An exposed β-strand edge poses two chemical problems at once: its backbone needs hydrogen-bond partners, and the hydrophobic and charged side chains beside it need compatible neighbours. The site on this target, a surface-adhesin protein E-like domain-containing protein from Burkholderiaceae, offered such an edge, flanked by loops.

Target sequence: MSTEASTSRRPTRALLPRSAQPLLTCLTGLMLAVAAPVAHAATWTPVGSVPNTWTESVDTSSIVREGAIRRAWVQIRYDRPTAVAHGVAPASLLKQRVAFNCTKHQASLMTRLSYDAQGQLIDRVDMMPTVGAGKFFDVDPDTEWDNALTAVCAH

Starting minibinder, 87 residues: DDDEEVLLAGIVTLADGDKLKFEAIHDRDDDRGRTRVEIESDKKRLRGSLEYDEDRKQHVVKVFDADSDDDKPLYEIDLPGVPPDDD

Folding the sequences together gives this model.
């Protein structure tokens, strides 16, 4: 009678600490795909221009009112690529999400997107709204900011 | 620490996907009323300086590599909401 000593050594304590979470990752990825944001059709209304230089428009379909504050998307399209900041490639299109205080004639930048002539994103600036209740600056008359504020606040 | 106010904070996402977190901080205990800028990156040590651009009538944050002596900034951030110095 031969001995079946095949079961005498079965230590199974070796667990990998990185215990990969592929199942949770797959489930999380599926849930994120279901929660895609709803796209809105833009309605770009011109609000100012300098001939042969730039045109400024407001997306009037994007205007959201919260008391005295109105938030909207504003864009500037340049006729020629324009350096809008040092160390940043020249932009042909700026899109900005801006909060306007219509009572105080003030604005606060929320987001700035810069695009090249091919429509590629150059950079993105996101301001954090949890700081100082969204710091607002006075809008000078007869500026790009004033053009947008006047149009947004008339809606 | 308790006498500091963060005036602005934000994130710049560059074309290569790098993110720069910045804060403009006003020290209420400083008799001079100065505002400083702190900048963080996951990829390198950065330092910022706050300058006033007379031509644009606004403050600009210049971002430098903290490990380099190069005077050329890596990036500039316009800060229209930062109050002017009272000096």
């Amino acid at each position: 009678m031969s001995t079946e000593a095949s079961t005498s050594r079965r230590p199974t304590r070796a667990l990998l600490p990185r215990s990969a979470q592929p199942l949770l990752t797959c489930l999380t990825g599926l849930m994120l795909a279901v929660a895609a944001p709803v796209a809105h059709a833009a309605t770009w209304t011109p609000v100012g221009s300098v001939p042969n230089t730039w045109t400024e428009s407001v997306d009037t379909s994007s205007i959201v009112r919260e008391g005295a504050i109105r938030r909207a998307w504003v864009q500037i399209r340049y006729d020629r690529p324009t350096a809008v900041a040092h160390g940043v490639a020249p932009a042909s299109l700026l899109k900005q999400r801006v909060a306007f205080n219509c009572t105080k004639h003030q604005a606060s930048l929320m987001t700035r997107l810069s695009y090249d002539a091919q429509g590629q994103l150059i950079d993105r600036v996101d301001m954090m709204p949890t700081v100082g209740a969204g710091k607002f600056f006075d809008v000078d008359p007869d500026t790009e900011w004033d053009n947008a504020l006047t149009a947004v606040c008339a809606h | 620490d308790d006498d500091e106010e963060v005036l602005l904070a934000g994130i710049v996402t560059l074309a290569d996907g790098d993110k720069l977190k910045f804060e403009a901080i006003h020290d209420r205990d400083d008799d001079r009323g100065r505002t400083r800028v702190e900048i963080e990156s996951d990829k390198k040590r950065l330092r910022g300086s706050l300058e006033y651009d007379e031509d644009r009538k606004q403050h600009v944050v210049k971002v430098f590599d903290a490990d380099s002596d190069d005077d050329k900034p890596l990036y500039e951030i316009d800060l229209p909401g930062v109050p002017p110095d009272d000096d």

All structures and outcomes were computed rather than measured, with each mutation's effect inferred from the predicted interface.

At the start, binder residues Ala9, Ile11, Thr13 and Ala15, in and just after strand 1, made backbone hydrogen bonds with target Met128, Asp126, Arg124 and Ile122, respectively. Binder strand 6 lay against target His86, Val88 and Phe137.

Trial 1, Ala9Tyr, was predicted to be neutral. The tyrosine kept the backbone bond to target Met128 but lost alanine's packing against it. The binder shifted, gaining hydrogen bonds to target Thr130 while losing other contacts, including its Glu5 salt bridge to target Lys135. These changes may have cancelled out, and the start remained the current lead.

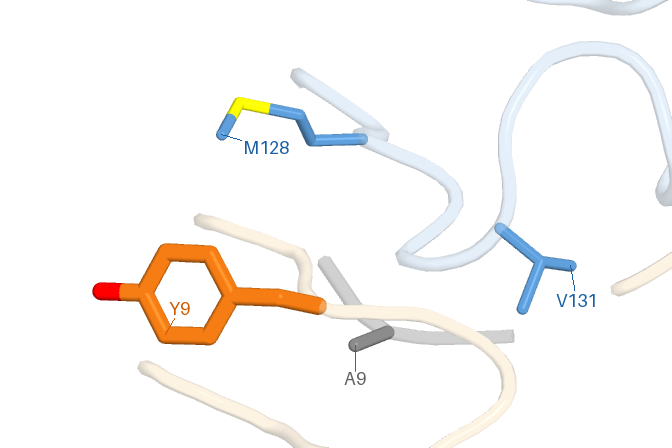
Ala9Tyr is shown by target Met128 and Val131, with the old side chain gray, the new one orange and target residues blue. Dashes in these pictures mark polar contacts in a single prediction; the text follows the consensus of the predictions, so the two can differ.

In trial 2, Ala9Pro/Ile11Lys, predicted affinity decreased sharply. Both original residues had paired with the target strand and rested on its Met128, and the variant could not be placed reliably. Proline removes a backbone NH and lysine puts charge at a hydrophobic contact, so either could have contributed.

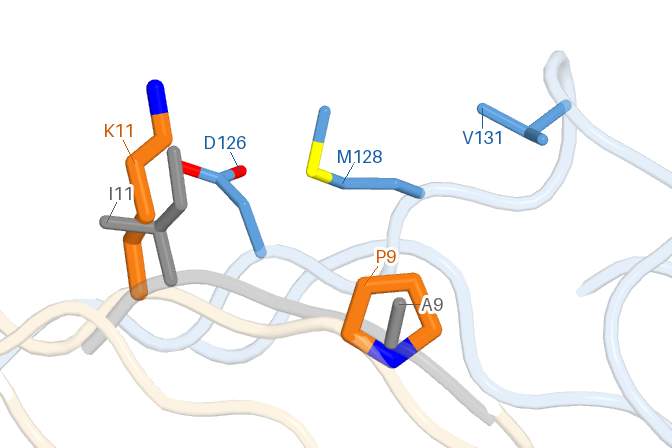
Ala9Pro/Ile11Lys is shown with target Asp126, Met128 and Val131.

Predicted binding was also much weaker with Gly10Lys/Thr13Gln in trial 3. Binder Gly10 had only grazed target residues 126 to 128, while Thr13 had bonded to target Arg124. No dependable binding mode emerged to show which strand 1 change mattered.

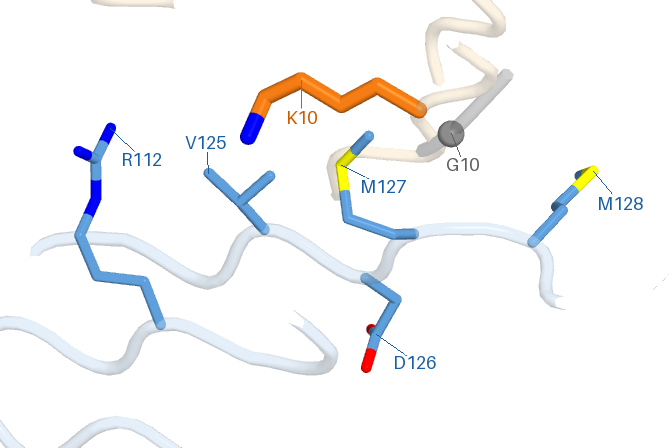
Gly10Lys is laid onto the earlier pose, near target Arg112, Val125 and Met127.

Trial 4, Leu74Val/Asp78Glu, increased predicted affinity and became the current lead. Both strand 6 positions stayed at the fringe of the interface, with Val74 near target His86 and Gly87, and Glu78 near target Val84 and Arg112. The contacts did not explain the gain.

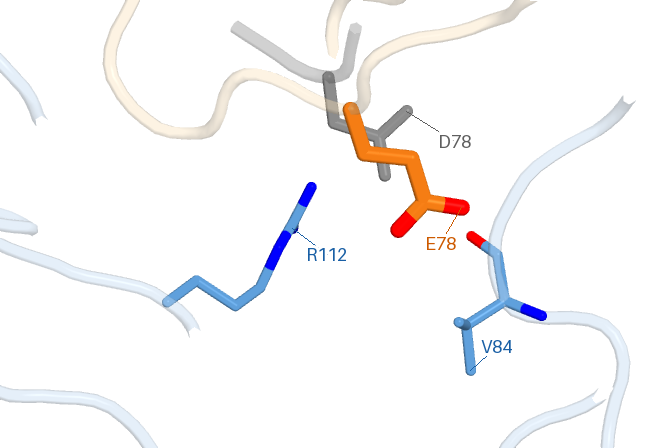
Asp78Glu is shown with target Val84 and Arg112.

Ala9Met/Thr13Val, in trial 5, was predicted to be deleterious. The backbone bonds to target Met128 and Arg124 survived, as did packing on Met128, leaving no visible cause and no way to divide the loss between the mutations.

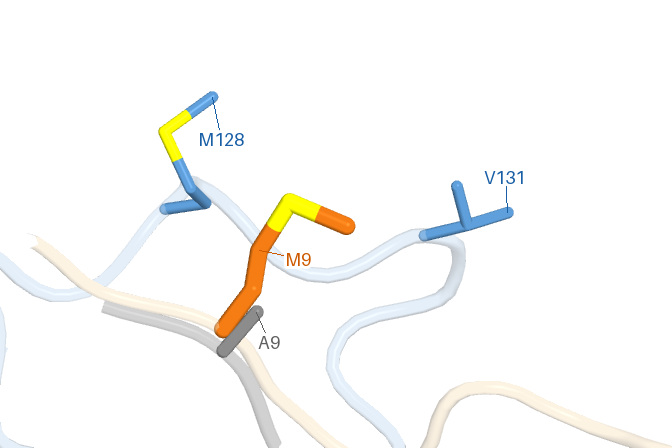
Ala9Met is shown with target Met128 and Val131.

Trial 6, Phe22Asn/Glu78Asp, made predicted binding far weaker. From strand 2, Phe22 had covered target Val125 and Met127, and the variant had no trustworthy placement. Since Asp78 had been tolerated in the start, replacing a hydrophobic ring with a small amide seemed the likelier cause, though it was not tested alone.

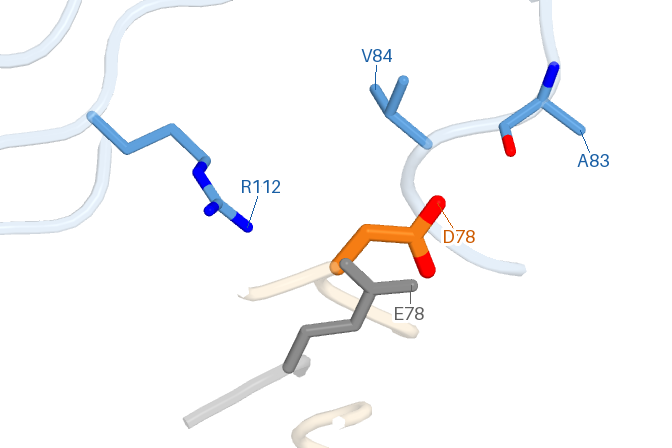
Glu78Asp is shown with target Ala83, Val84 and Arg112.

Trial 7 made Ala9Pro alone, and predicted affinity decreased steeply. Packing and a backbone bond with target Met128 persisted, so the contacts gave little explanation. Proline can accept a backbone hydrogen bond but cannot donate one, and its ring probably strained the paired strand. This mutation could have sufficed for the loss in trial 2.

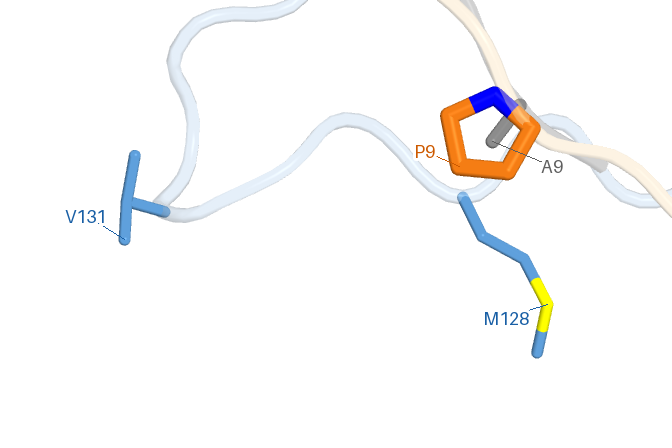
Ala9Pro is shown with target Met128 and Val131.

Gly10Arg, in trial 8, was predicted to be strongly deleterious. Glycine had made only glancing contact with the target strand, and with arginine the complex could not be modelled with confidence. Together with the lysine variant of trial 3, this suggested that positive charge fitted poorly beside the target's hydrophobic Val125 and Met127 and its cationic Arg112.

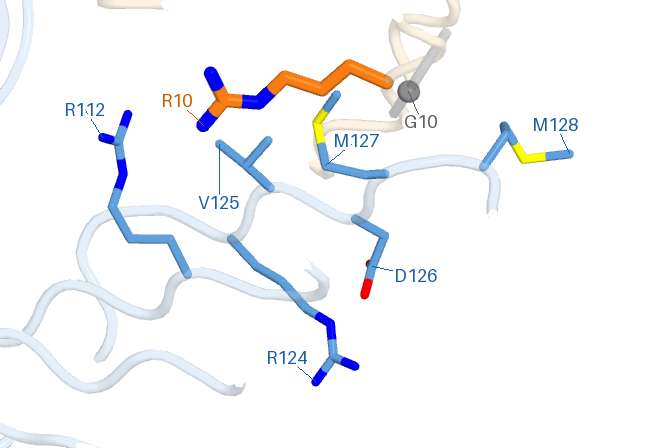
Gly10Arg is laid onto the earlier pose, near target Arg112, Val125 and Met127.

In trial 9, Leu14Phe gave stronger predicted binding and joined the current lead. At the end of strand 1, leucine had scarcely reached target Ile122 and Asp123, whereas the ring lay against Asp123. The binder shifted, bringing its Leu8 onto target Phe137, its Lys57 onto target Asp140 and its Arg56 into a salt bridge with target Glu144, though its Glu76 stopped packing on target His86. The broad aromatic face may have helped both directly and by reseating the binder.

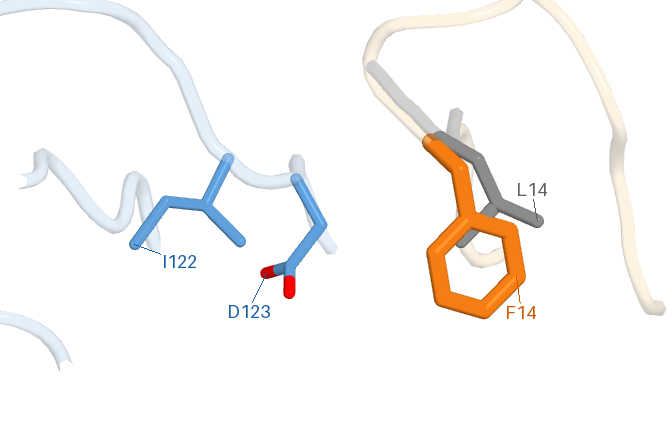
Leu14Phe is shown with target Ile122 and Asp123.

Predicted affinity decreased with Gly81Val/Val82Phe in trial 10. In the loop after strand 6, Val82 had made a backbone bond with target Asp138, but Phe82 found no lasting contact. The binder moved, gaining contacts with target His86 and Met128 but losing several acquired in trial 9. Either the loss of glycine's flexibility or the added bulk could have displaced the loop.

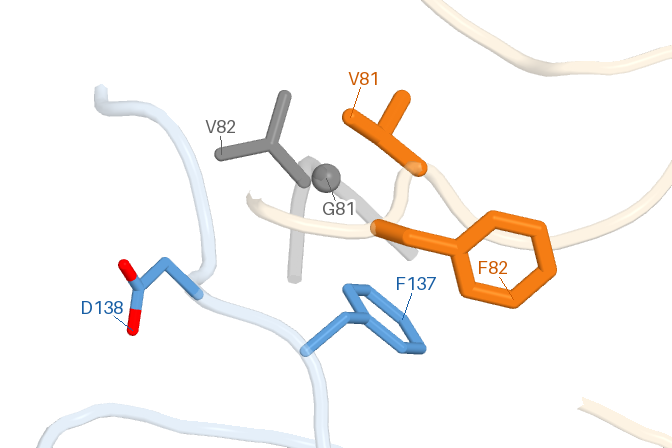
Gly81Val/Val82Phe is shown with target Phe137 and Asp138.

Trial 11, Leu79Phe, left predicted affinity about the same and was not kept. This strand 6 side chain still touched target Leu109 but exchanged target Phe137 for Val125 and Met127. As the pose shifted, binder Leu8 lost its packing on Met127 and Phe137, suggesting that hydrophobic contact was mostly redistributed.

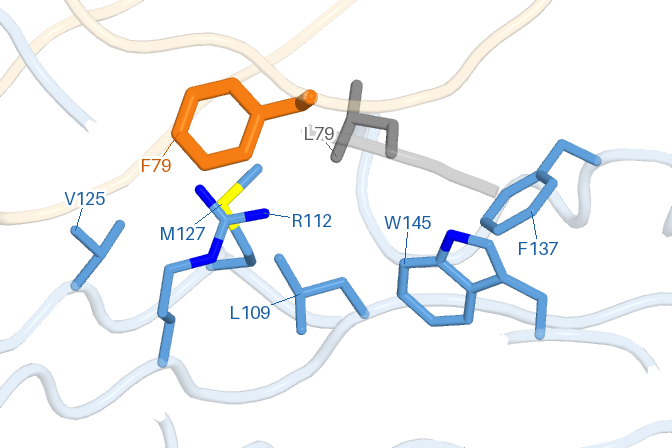
Leu79Phe is shown with target Leu109, Val125, Met127 and Phe137.

Ala9Tyr/Tyr75Gly, in trial 12, greatly weakened predicted binding. Tyr75 on strand 6 had hydrogen-bonded to target Arg112 and Asp123 and packed against Asp123 and Val125, whereas glycine merely brushed target Val88. Binder position 9 kept its backbone bond. Because Ala9Tyr alone had been neutral, albeit in an earlier design, losing the ring and hydroxyl of Tyr75 was the probable cause.

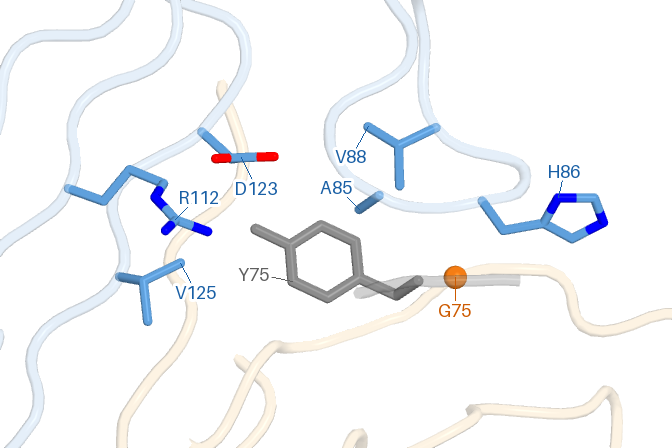
Tyr75Gly is shown with target Val88, Arg112, Asp123 and Val125.

Trial 13, Ile11Thr/Leu79Phe, was predicted to be neutral and left the current lead in place. Threonine preserved the backbone bond to target Asp126 but gave up packing on target Met128, while binder Phe79 repeated its contacts from trial 11. The similar outcomes implied that isoleucine's packing was dispensable in this setting.

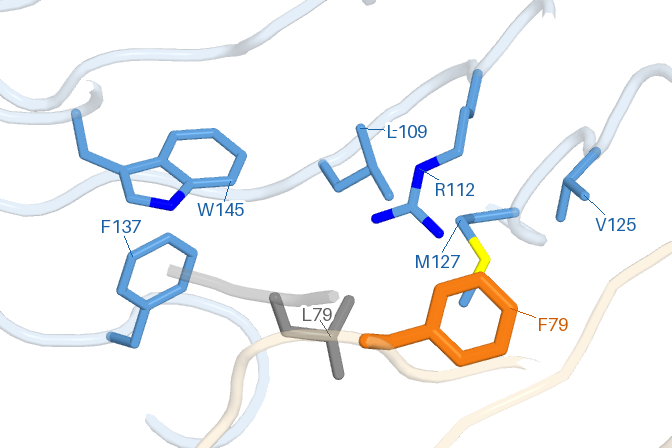
Leu79Phe is shown among target Leu109, Val125, Met127 and Trp145.

With Leu8Met/Glu78Pro in trial 14, predicted binding was weaker. Methionine on strand 1 retained leucine's contacts with target Met127 and Phe137, and binder position 78 remained peripheral. The salt bridge to target Glu144 and packing on target Asp140 disappeared, despite new contacts with target Val131. Proline may have distorted strand 6, but its effect was not isolated.

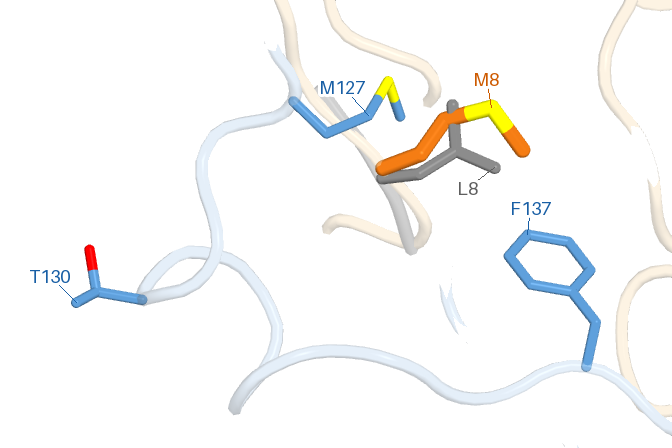
Leu8Met is shown with target Met127, Thr130 and Phe137.

Trial 15, Gly10Met/Glu78Met, was predicted to be beneficial and became the current lead. Binder Met10 settled against target Val125 and Met127, supplying packing that glycine could not, while Met78 had no stable target contact. In the shifted pose, binder Phe14 moved from target Asp123 to Val88, and binder Lys57 formed a salt bridge with target Asp140. A flexible, uncharged chain plausibly suited a patch where lysine and arginine variants had fared badly, although the two mutations were not separated.

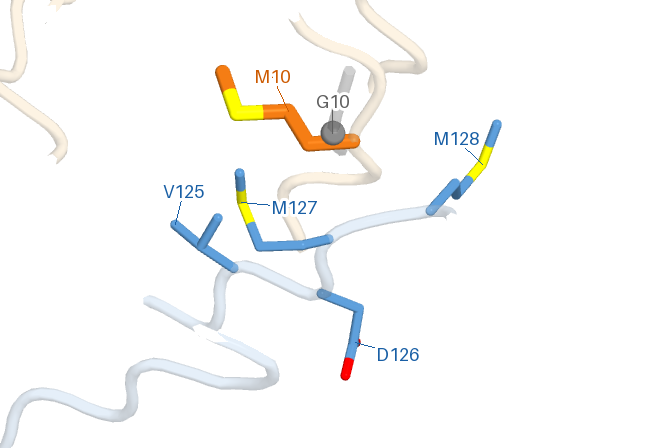
Gly10Met is shown with target Val125, Asp126, Met127 and Met128.

Leu79Ala/Val82Leu decreased predicted affinity in trial 16. Alanine lost leucine's light contacts around target Leu109 and Val125, and binder Leu82 did not reproduce valine's packing on target Phe137. The salt bridge to target Asp140 also vanished. Thinner hydrophobic coverage at either position could have contributed.

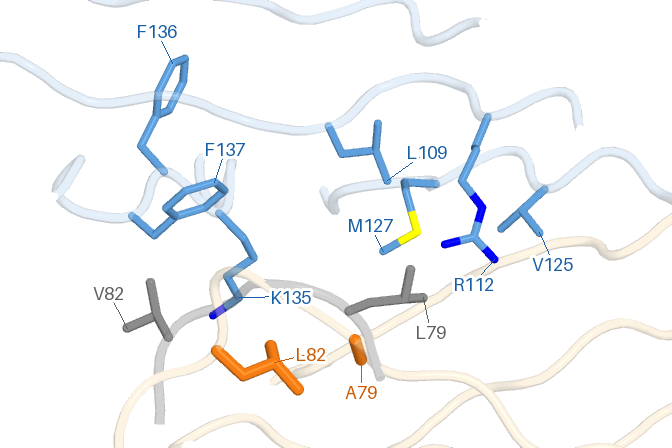
Leu79Ala/Val82Leu is shown with target Leu109, Val125, Lys135 and Phe137.

In trial 17, Glu5Gln/Val74Met left predicted binding essentially unchanged and was not carried forward. Glutamine lost the salt bridge to target Lys135, and methionine stayed marginal to target His86 and Gly87. The bridge may have been worth little, or was offset as binder Leu79 gained packing on target Met127.

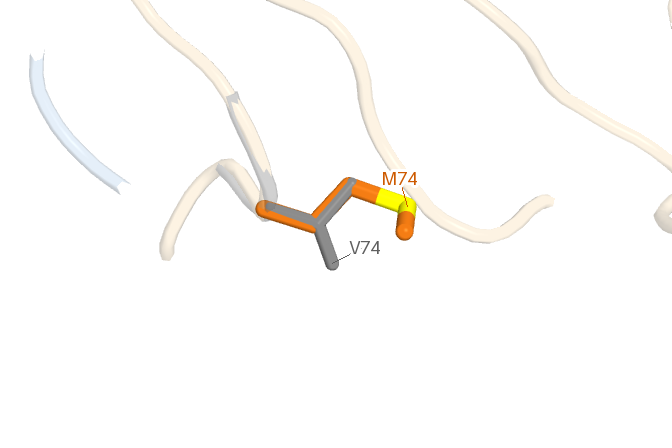
Val74Met is shown with no target residue close enough to be drawn.

Val74Thr, in trial 18, was predicted to be neutral. Threonine, like the similarly shaped valine, only skimmed target His86 and Gly87, so its added polarity probably mattered little.

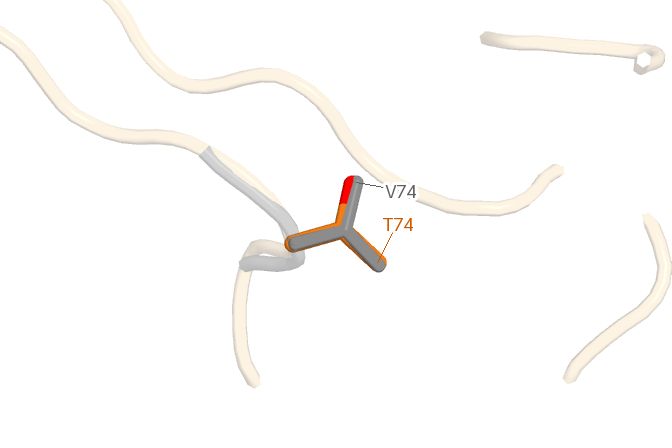
Val74Thr is shown without target residues, as none lay close enough.

The best design was that of trial 15, carrying Gly10Met/Leu14Phe/Leu74Val/Asp78Met relative to the start. Its predicted binding was far stronger than the start's, and its interface was modelled with confidence.

Final sequence: DDDEEVLLAMIVTFADGDKLKFEAIHDRDDDRGRTRVEIESDKKRLRGSLEYDEDRKQHVVKVFDADSDDDKPVYEIMLPGVPPDDD

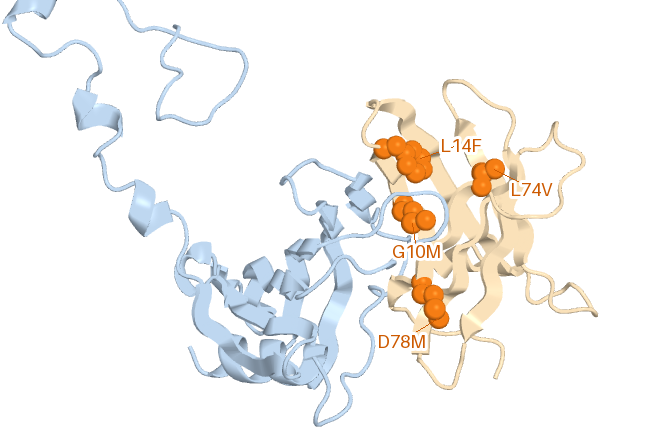
The final complex is shown with the target pale blue, the binder pale orange and side chains that differ from the start as orange spheres.

Overall, the predictions favored a binder that paired its backbone at positions 9, 11, 13 and 15 with the target strand and covered target Val125 and Met127 with nonpolar side chains, here Leu8, Met10 and Val12. They favored aromatic residues near target Val88: Phe14, and Tyr75 with its hydrogen bond to target Asp123. Binder Pro80 and Val82 covered the patch around target Phe137, binder Glu76 paired with the backbone of target His86, and binder Lys57 complemented target Asp140.

Binder positions 5, 11 and 74 tolerated some change, as did position 9 with tyrosine and position 79 with phenylalanine. The predictions argued most clearly against proline at 9 and positive charge at 10. On the less certain evidence of paired mutations, they also disfavored removing the rings at 22 or 75, placing proline at 78, shrinking residue 79 and enlarging the loop residues at 81 and 82.